# Mutational analysis of a minibinder against a Bacillales helix-turn-helix protein

The target was a helix-turn-helix conjugative transposon-like domain-containing protein from Bacillales.

Target sequence: MSKELVALVEKSKYDDTALLDVIQFFEPKLKNCLYQTHPIYREDLRQDLTIILIKTIKKYDVHSVPGFWEMKNRFSNP

Starting binder sequence: MSDEEINELKNSILDYMELALDKAIEKYPKSNPSAEIIVEAFMWILDFVESVFKKDKDSIKISVEALRKFLPEDEAEKFEKKVDELLKLLD

The predicted pose of the binder on its target:
């Protein structure tokens, strides 16, 4: 497992650009799955897999980013 | 028809794989292991999808087993039944 990818997933808790980079990291594998998929199912499969990835990262980000919001609150509300 | 059945089973199995990912995250919600779990589990989901379209039964079994460990036993039994149905259709 790539240490660089794990770091990017961690960064995506604070940075939507990093989230897009995670999606793009999986793009070659996703493309391969879609290419091998029967054409009538490709769009639904793309949506399902992308939604699973985004929901998972966002769920993790929402529940697992107490440090980011705590730091933001400290600096915003002295 | 057979392709349609395979697609429906694949989608049902993906629902269980999403549940497995949710359960894995609940177990490790606030640490670096959670990020690693997300990456690992999503790679297994993609491996599953690829294996279904390649009709690679051994690879399907490997990806299913990797994700089964995160499911509660009652959900794991239902998951495995759906996988068994899929594997029969790939014969």
């Amino acid at each position: 497992m790539s240490k660089e990818l794990v770091a990017l997933v961690e960064k995506s808790k604070y940075d939507d650009t990093a989230l897009l980079d995670v999606i793009q990291f999986f793009e070659p594998k996703l493309k391969n799955c879609l290419y091998q998929t029967h054409p009538i199912y490709r769009e639904d499969l793309r949506q399902d897999l992308t939604i699973i990835l985004i929901k998972t990262i966002k769920k993790y980000d929402v529940h697992s980013v107490p440090g980011f919001w705590e730091m933001k609150n400290r600096f915003s509300n002295p | 028809m057979s392709d349609e059945e395979i697609n429906e089973l694949k989608n049902s199995i993906l629902d269980y794989m999403e549940l497995a990912l949710d359960k894995a995250i609940e177990k490790y919600p606030k640490s670096n292991p959670s990020a690693e779990i997300i990456v690992e589990a999503f790679m297994w989901i993609l491996d599953f999808v690829e294996s279904v379209f390649k009709k690679d039964k051994d690879s399907i079994k490997i990806s299913v087993e990797a994700l089964r460990k995160f499911l509660p036993e009652d959900e794991a039994e239902k998951f495995e039944k759906k996988v068994d149905e899929l594997l029969k259709l790939l014969d």

All structures and outcomes reported here were predicted by computation, and none has been verified by measurement.

## 1. Position 35

With tryptophan in place of Ala35, in the binder's second helix, predicted binding was essentially unchanged. Neither the mutant nor the starting design could be placed reliably on the target, so there were no contacts to compare. The starting design remained the parent, the best design so far and the basis for the next mutant.

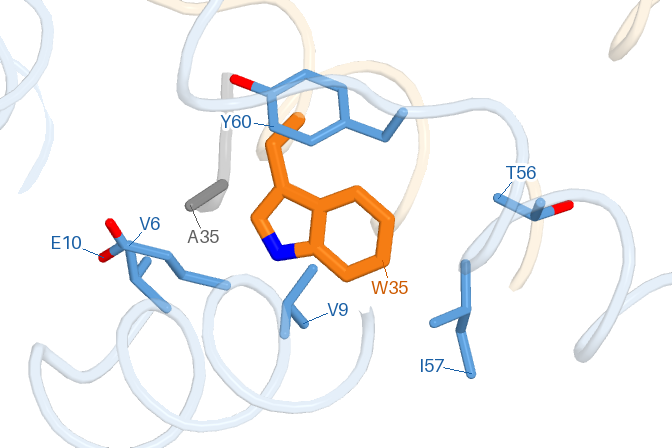
Tryptophan (orange) in place of Ala35 (gray), with target residues in blue, including Val6, Val9 and Glu10. The close-ups each come from a single predicted structure, whose polar contacts are dashed; only those that persist from model to model count as bonds in the text.

## 2. Positions 4 and 42

Glutamine in place of Glu4 in the first helix, with alanine in place of Phe42 in the second, gave a poorer predicted binder. The binding mode remained uncertain, so no contact explained the decline, and the parent was kept.

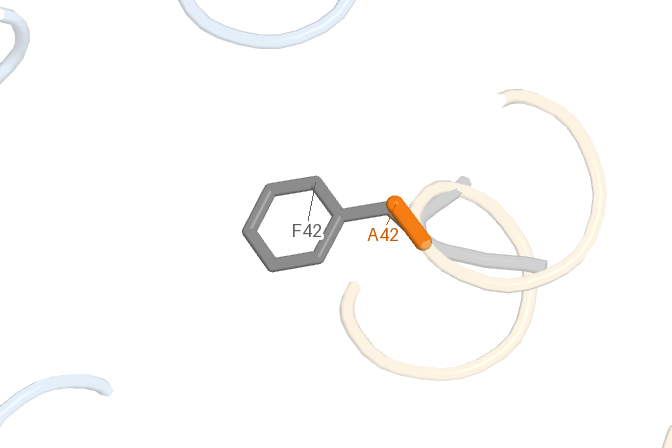
Alanine in place of Phe42, with the parent overlaid on the mutant's pose and no target residue near enough to draw.

## 3. Positions 7, 42 and 43

A mutant with histidine in place of Asn7, tyrosine in place of Phe42 and aspartate in place of Met43 outperformed the parent in silico and replaced it.

A defined complex now emerged. On the binder's second helix, Tyr42 lay against target Phe26, Leu49, Ile52 and Leu53 and hydrogen-bonded to the backbone of that Leu49. Tyrosine suits such a site because its ring covers nonpolar surface while its hydroxyl offers a bond that phenylalanine cannot. Binder Asp43 formed a salt bridge with target Lys29, and His7, on the first helix, rested against target Tyr41. The gain could not be assigned to any one mutation.

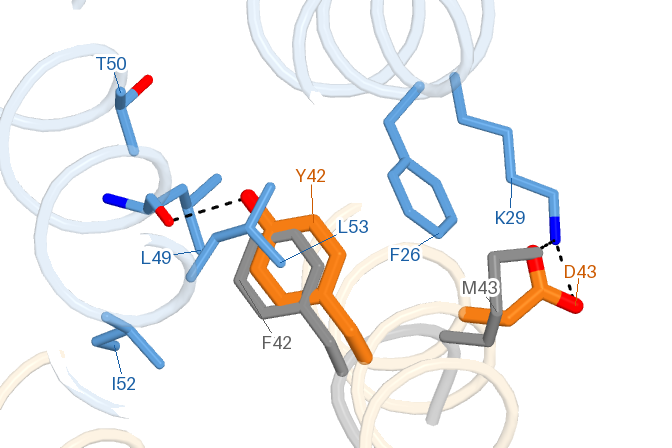
Tyrosine in place of Phe42 and aspartate in place of Met43, with target Phe26, Lys29, Leu49, Ile52 and Leu53.

## 4. Positions 3, 42 and 54

Glycine in place of Asp3, asparagine in place of Tyr42 and glutamine in place of Lys54 were predicted to impair binding severely. In the parent, Asp3 had grazed target Tyr41, Lys54 had met target Gln36, and Tyr42 had covered the hydrophobic patch. The mutant had no dependable binding mode and was dropped. Exchanging the aromatic ring for a small polar amide was the most plausible cause, although that mutation was not tested alone.

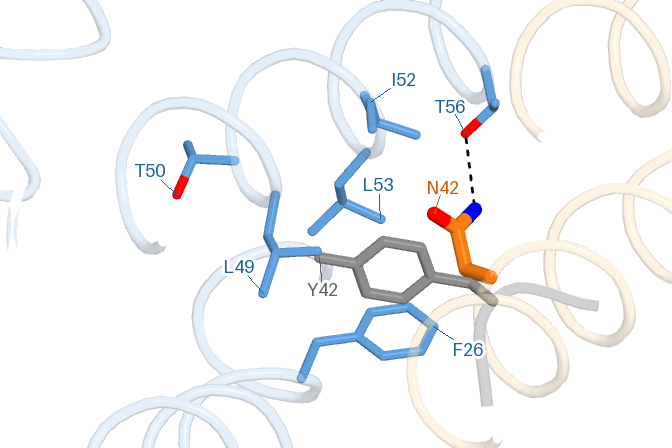
Asparagine in place of Tyr42, with target Phe26, Leu49, Ile52 and Leu53.

## 5. Position 53

Alanine in place of Phe53, in the second helix, gave a better predicted binder and was carried forward. The phenylalanine had touched target Gln36, Thr37 and Leu45, whereas alanine reached only Gln36. Binder Leu14 also lost contact with target Leu49. These losses did not explain the gain, but the ring may have been too bulky for this partly polar surface.

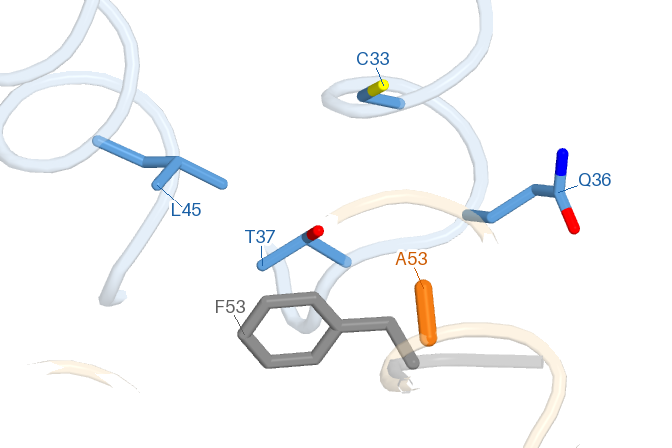
Alanine in place of Phe53, with target Cys33, Gln36, Thr37 and Leu45.

## 6. Position 22

The mutant with glycine in place of Asp22, in the first helix, performed about as well as the parent in silico and was not adopted. A salt bridge to target Lys59 disappeared and glycine made no lasting contact, while binder Leu14 regained target Leu49. The bridge apparently contributed little, as is common for ion pairs exposed to water.

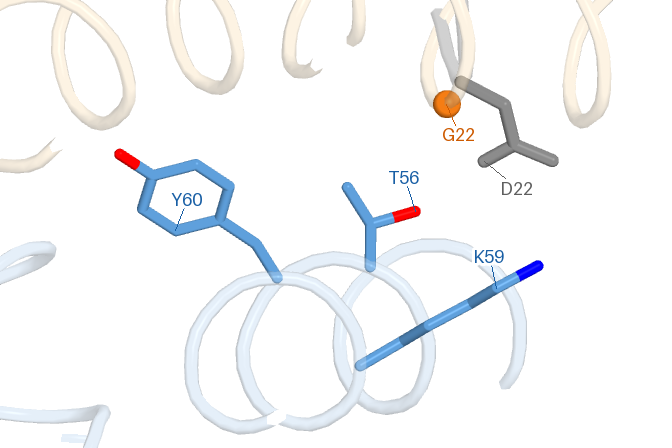
Glycine in place of Asp22, with target Thr56, Lys59 and Tyr60.

## 7. Position 36

Proline in place of Glu36 was predicted to improve binding, and this mutant became the parent. Both side chains lay against target Val6, so the contact changes were elsewhere. Binder Asp22 now touched and hydrogen-bonded to target Tyr60, the backbone of binder Ser34 bonded to target Asp61, and binder Val39 left target Met1. Proline is often well tolerated near the beginning of a helix, and its rigidity may have settled this end of the second helix against the target.

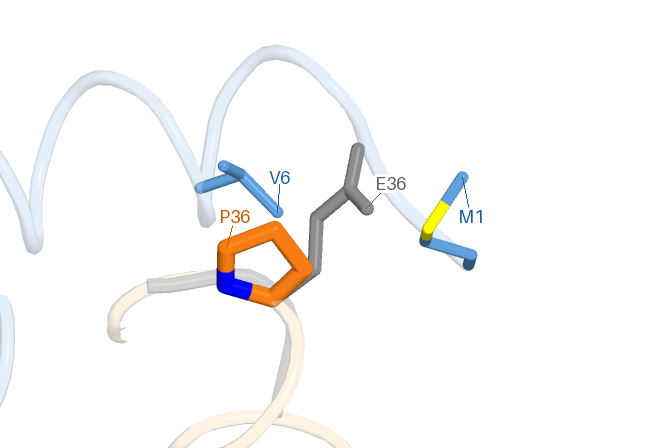
Proline in place of Glu36, with target Met1 and Val6.

## 8. Position 25

With valine in place of Ile25, in the first helix, the design was expected to be a weaker binder and was set aside. Isoleucine had rested against target Tyr60, but valine, one carbon smaller, only brushed target Thr56. Binder Asp22 also lost target Tyr60, and the backbone bond from binder Ser34 to target Asp61 disappeared, although binder Val39 regained target Met1. Isoleucine's reach probably helped to hold this region together.

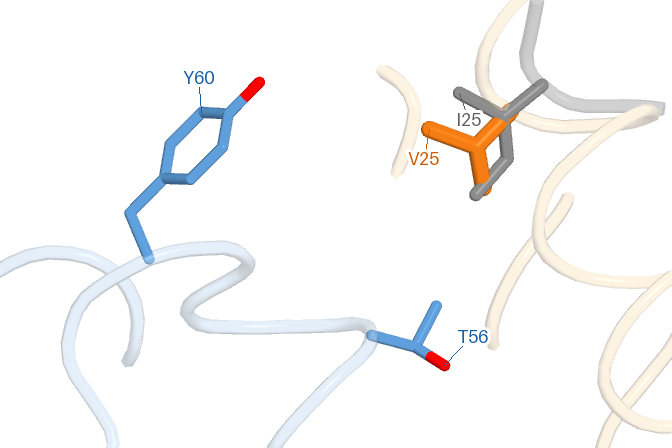
Valine in place of Ile25, with target Thr56 and Tyr60.

## 9. Positions 3 and 50

Glutamate in place of Asp3 and aspartate in place of Glu50 left predicted binding about the same, and the parent was retained. Binder Asp3 had skimmed target His38 and Tyr41, whereas the longer glutamate settled against His38. In the second helix, Asp50 preserved the hydrogen bond to target Asn32 and added contact with target Cys33. Both mutations kept the charge, and side-chain length seemed to matter little.

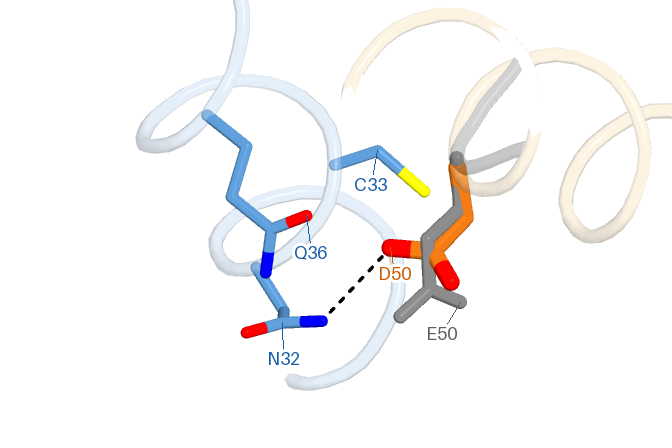
Aspartate in place of Glu50, with target Asn32, Cys33 and Gln36.

## 10. Positions 38, 46 and 47

Leucine in place of Ile38, asparagine in place of Leu46 and glycine in place of Asp47 produced a far poorer predicted binder, which was discarded. In the parent's second helix, Ile38 had contacted target Thr56 and Ile57, Leu46 had lain against target Phe26, Lys29 and Leu49, and Asp47 had paired with that lysine's charge. No reliable complex was obtained for the mutant. Altered shape, lost hydrophobic surface, a missing salt bridge or a helix loosened by glycine could each have contributed.

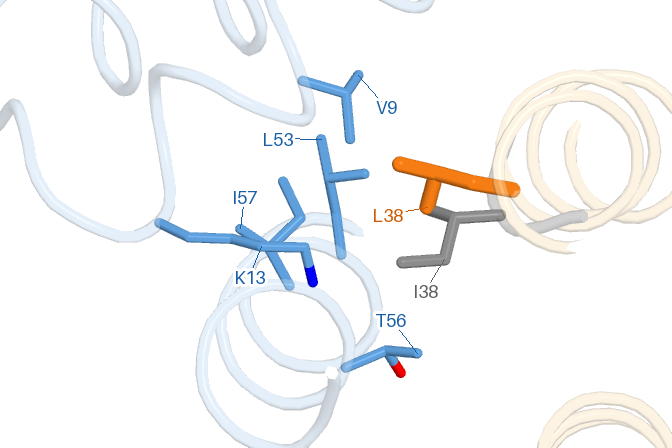
Leucine in place of Ile38, overlaid on the parent's pose, with target Val9, Leu53, Thr56 and Ile57.

## 11. Position 38

Asparagine in place of Ile38, on its own, was predicted to impair binding greatly and was not kept. Isoleucine had packed against target Thr56 and Ile57, but the mutant could no longer be positioned with any certainty. This site therefore appeared to need a nonpolar side chain, probably because burying an amide without hydrogen-bond partners is costly. Whether leucine alone would have been tolerated remained unknown.

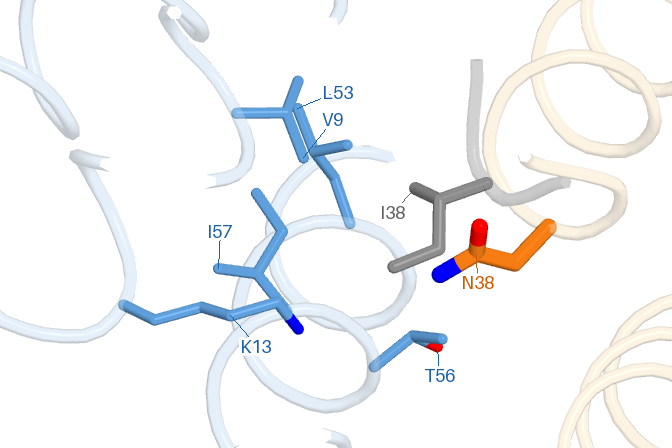
Asparagine in place of Ile38, overlaid on the parent's pose, with target Val9, Leu53, Thr56 and Ile57.

## 12. Position 26

The mutant with aspartate in place of Glu26, in the first helix, underperformed in silico, and the parent stood. Aspartate kept the hydrogen bond to target Tyr60 and gained a salt bridge with target Lys59, but no longer packed against the tyrosine. Binder Asp22 also lost that tyrosine, and binder Ser34 lost its backbone bond to target Asp61. New contacts elsewhere, with target Met1, Val9 and Tyr41, apparently did not offset the disruption.

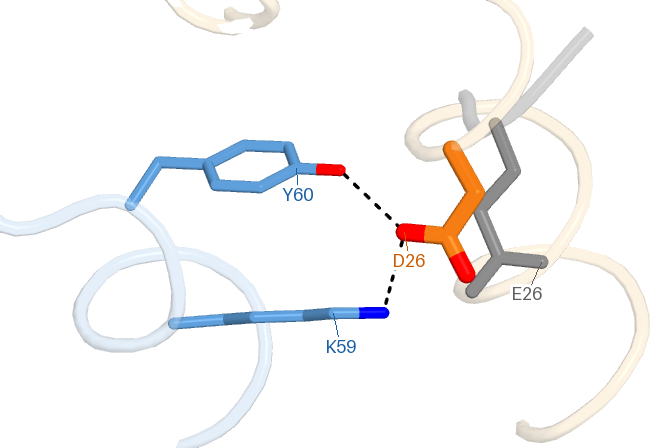
Aspartate in place of Glu26, with target Lys59 and Tyr60.

## 13. Positions 10 and 49

With arginine in place of Lys10 and alanine in place of Val49, the design was expected to be a stronger binder and became the parent. On the first helix, arginine lay against target Leu45, which lysine had scarcely reached. On the second, alanine gave up valine's contact with that leucine but kept target Cys33 and Leu49. Binder Glu50 also gained contact with target Cys33. The smaller residue may have made room for the larger, but their contributions were not separated.

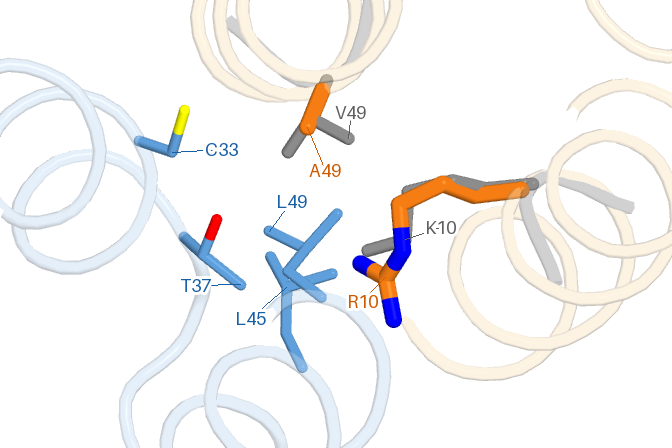
Alanine in place of Val49 and arginine in place of Lys10, with target Cys33, Thr37, Leu45 and Leu49.

## 14. Positions 25, 47 and 49

Valine in place of Ile25, asparagine in place of Asp47 and valine in place of Ala49 gave a poorer predicted binder, which was not pursued. Binder Val25 again traded target Tyr60 for a glancing contact with target Thr56. Binder Asn47 made a hydrogen bond instead of a salt bridge to target Lys29, and binder Val49 recovered target Leu45. Hydrogen bonds to target Tyr60 and Asp61 were lost, while binder Glu50 gained others to target Asn32 and Gln36. The losses resembled those of mutant 8, pointing to position 25 without excluding the others.

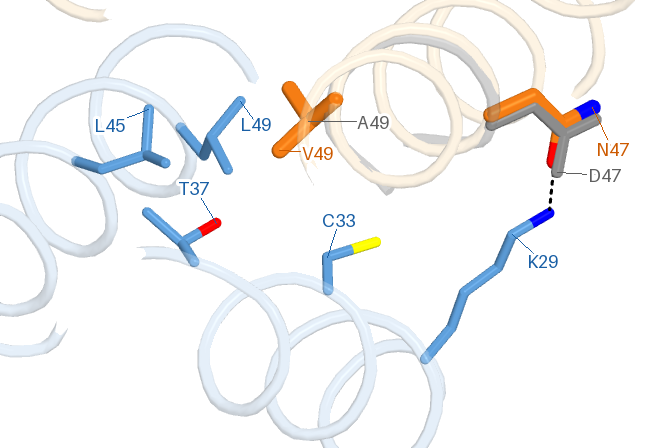
Valine in place of Ala49 and asparagine in place of Asp47, with target Lys29, Cys33, Leu45 and Leu49.

## 15. Position 25

Valine in place of Ile25, now alone in the current parent, underperformed in silico and was rejected. Packing against target Tyr60 once more gave way to a faint touch on target Thr56. Binder Asp22 and Glu26 lost their hydrogen bonds to the tyrosine, and binder Ser34 its backbone bond to target Asp61, although binder Ala35 gained target Val6. This mutation was thus sufficient to reproduce the hydrogen-bond losses of mutant 14.

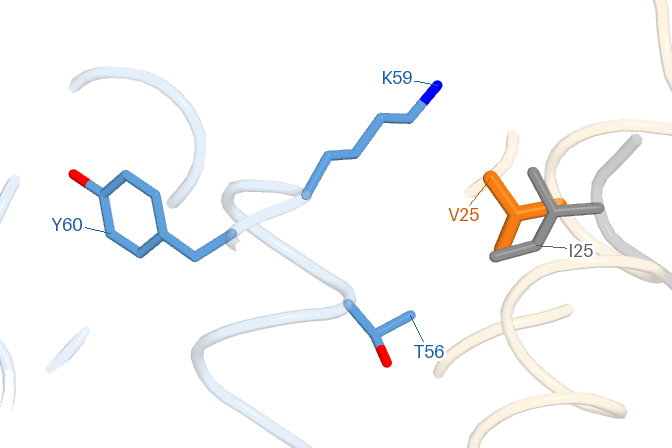
Valine in place of Ile25, with target Thr56, Lys59 and Tyr60.

## 16. Position 53

Glycine in place of Ala53 made no appreciable difference to predicted binding, so alanine was retained. Alanine had contacted target Gln36 and Thr37, whereas glycine only grazed Gln36, and binder Leu46 gained target Cys33. As with mutant 5, avoiding bulk here seemed more important than making contact.

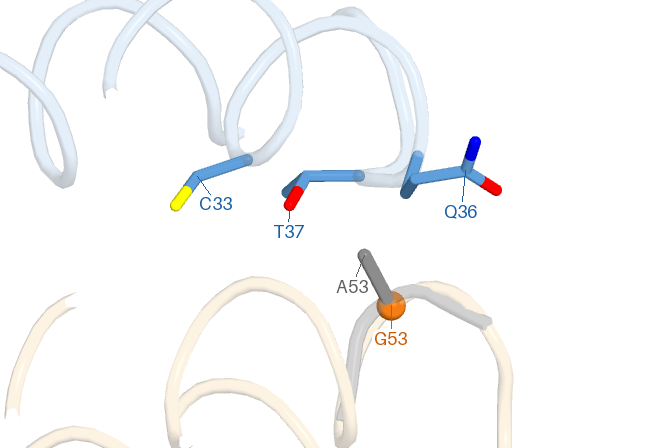
Glycine in place of Ala53, with target Cys33, Gln36 and Thr37.

## The final design and the target's preferences

Mutant 13 was the best design overall, a far better predicted binder than the starting sequence, with a confidently modelled interface. Its accumulated mutations were His7, Arg10, Pro36, Tyr42, Asp43, Ala49 and Ala53.

Final binder sequence: MSDEEIHELRNSILDYMELALDKAIEKYPKSNPSAPIIVEAYDWILDFAESVAKKDKDSIKISVEALRKFLPEDEAEKFEKKVDELLKLLD

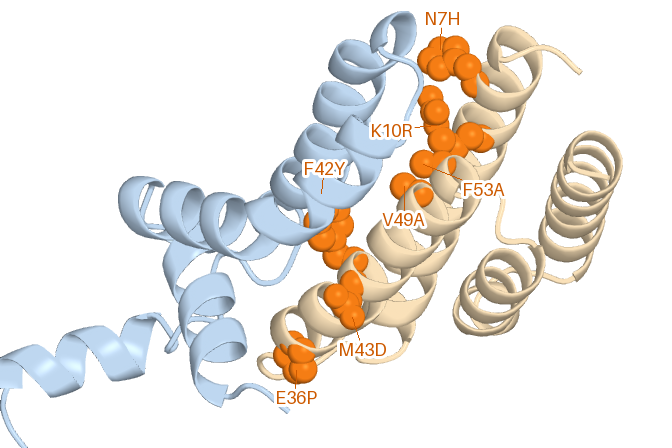
The final complex, with the target in pale blue, the binder in pale orange and side chains that differ from the start as orange spheres.

The predictions favored a hydrophobic face on the binder's second helix, with Ile38 against target Thr56 and Ile57, and Tyr42 and Leu46 over the patch around target Phe26 and Leu49. Beside it, acidic residues at binder positions 43 and 47 paired with target Lys29. On the first helix, Ile25 and Glu26 supplied the length needed to pack against target Tyr60. Proline at binder position 36 and a small residue at 53 were each favored individually, whereas His7, Arg10, Tyr42, Asp43 and Ala49 were supported only in combinations.

The predictions argued against a small polar residue at binder position 38, and probably at 42 and 46, against shorter side chains at 25 and 26, and against a bulky ring at 53. Overall, they favored well-fitted packing over a salt bridge to target Lys59.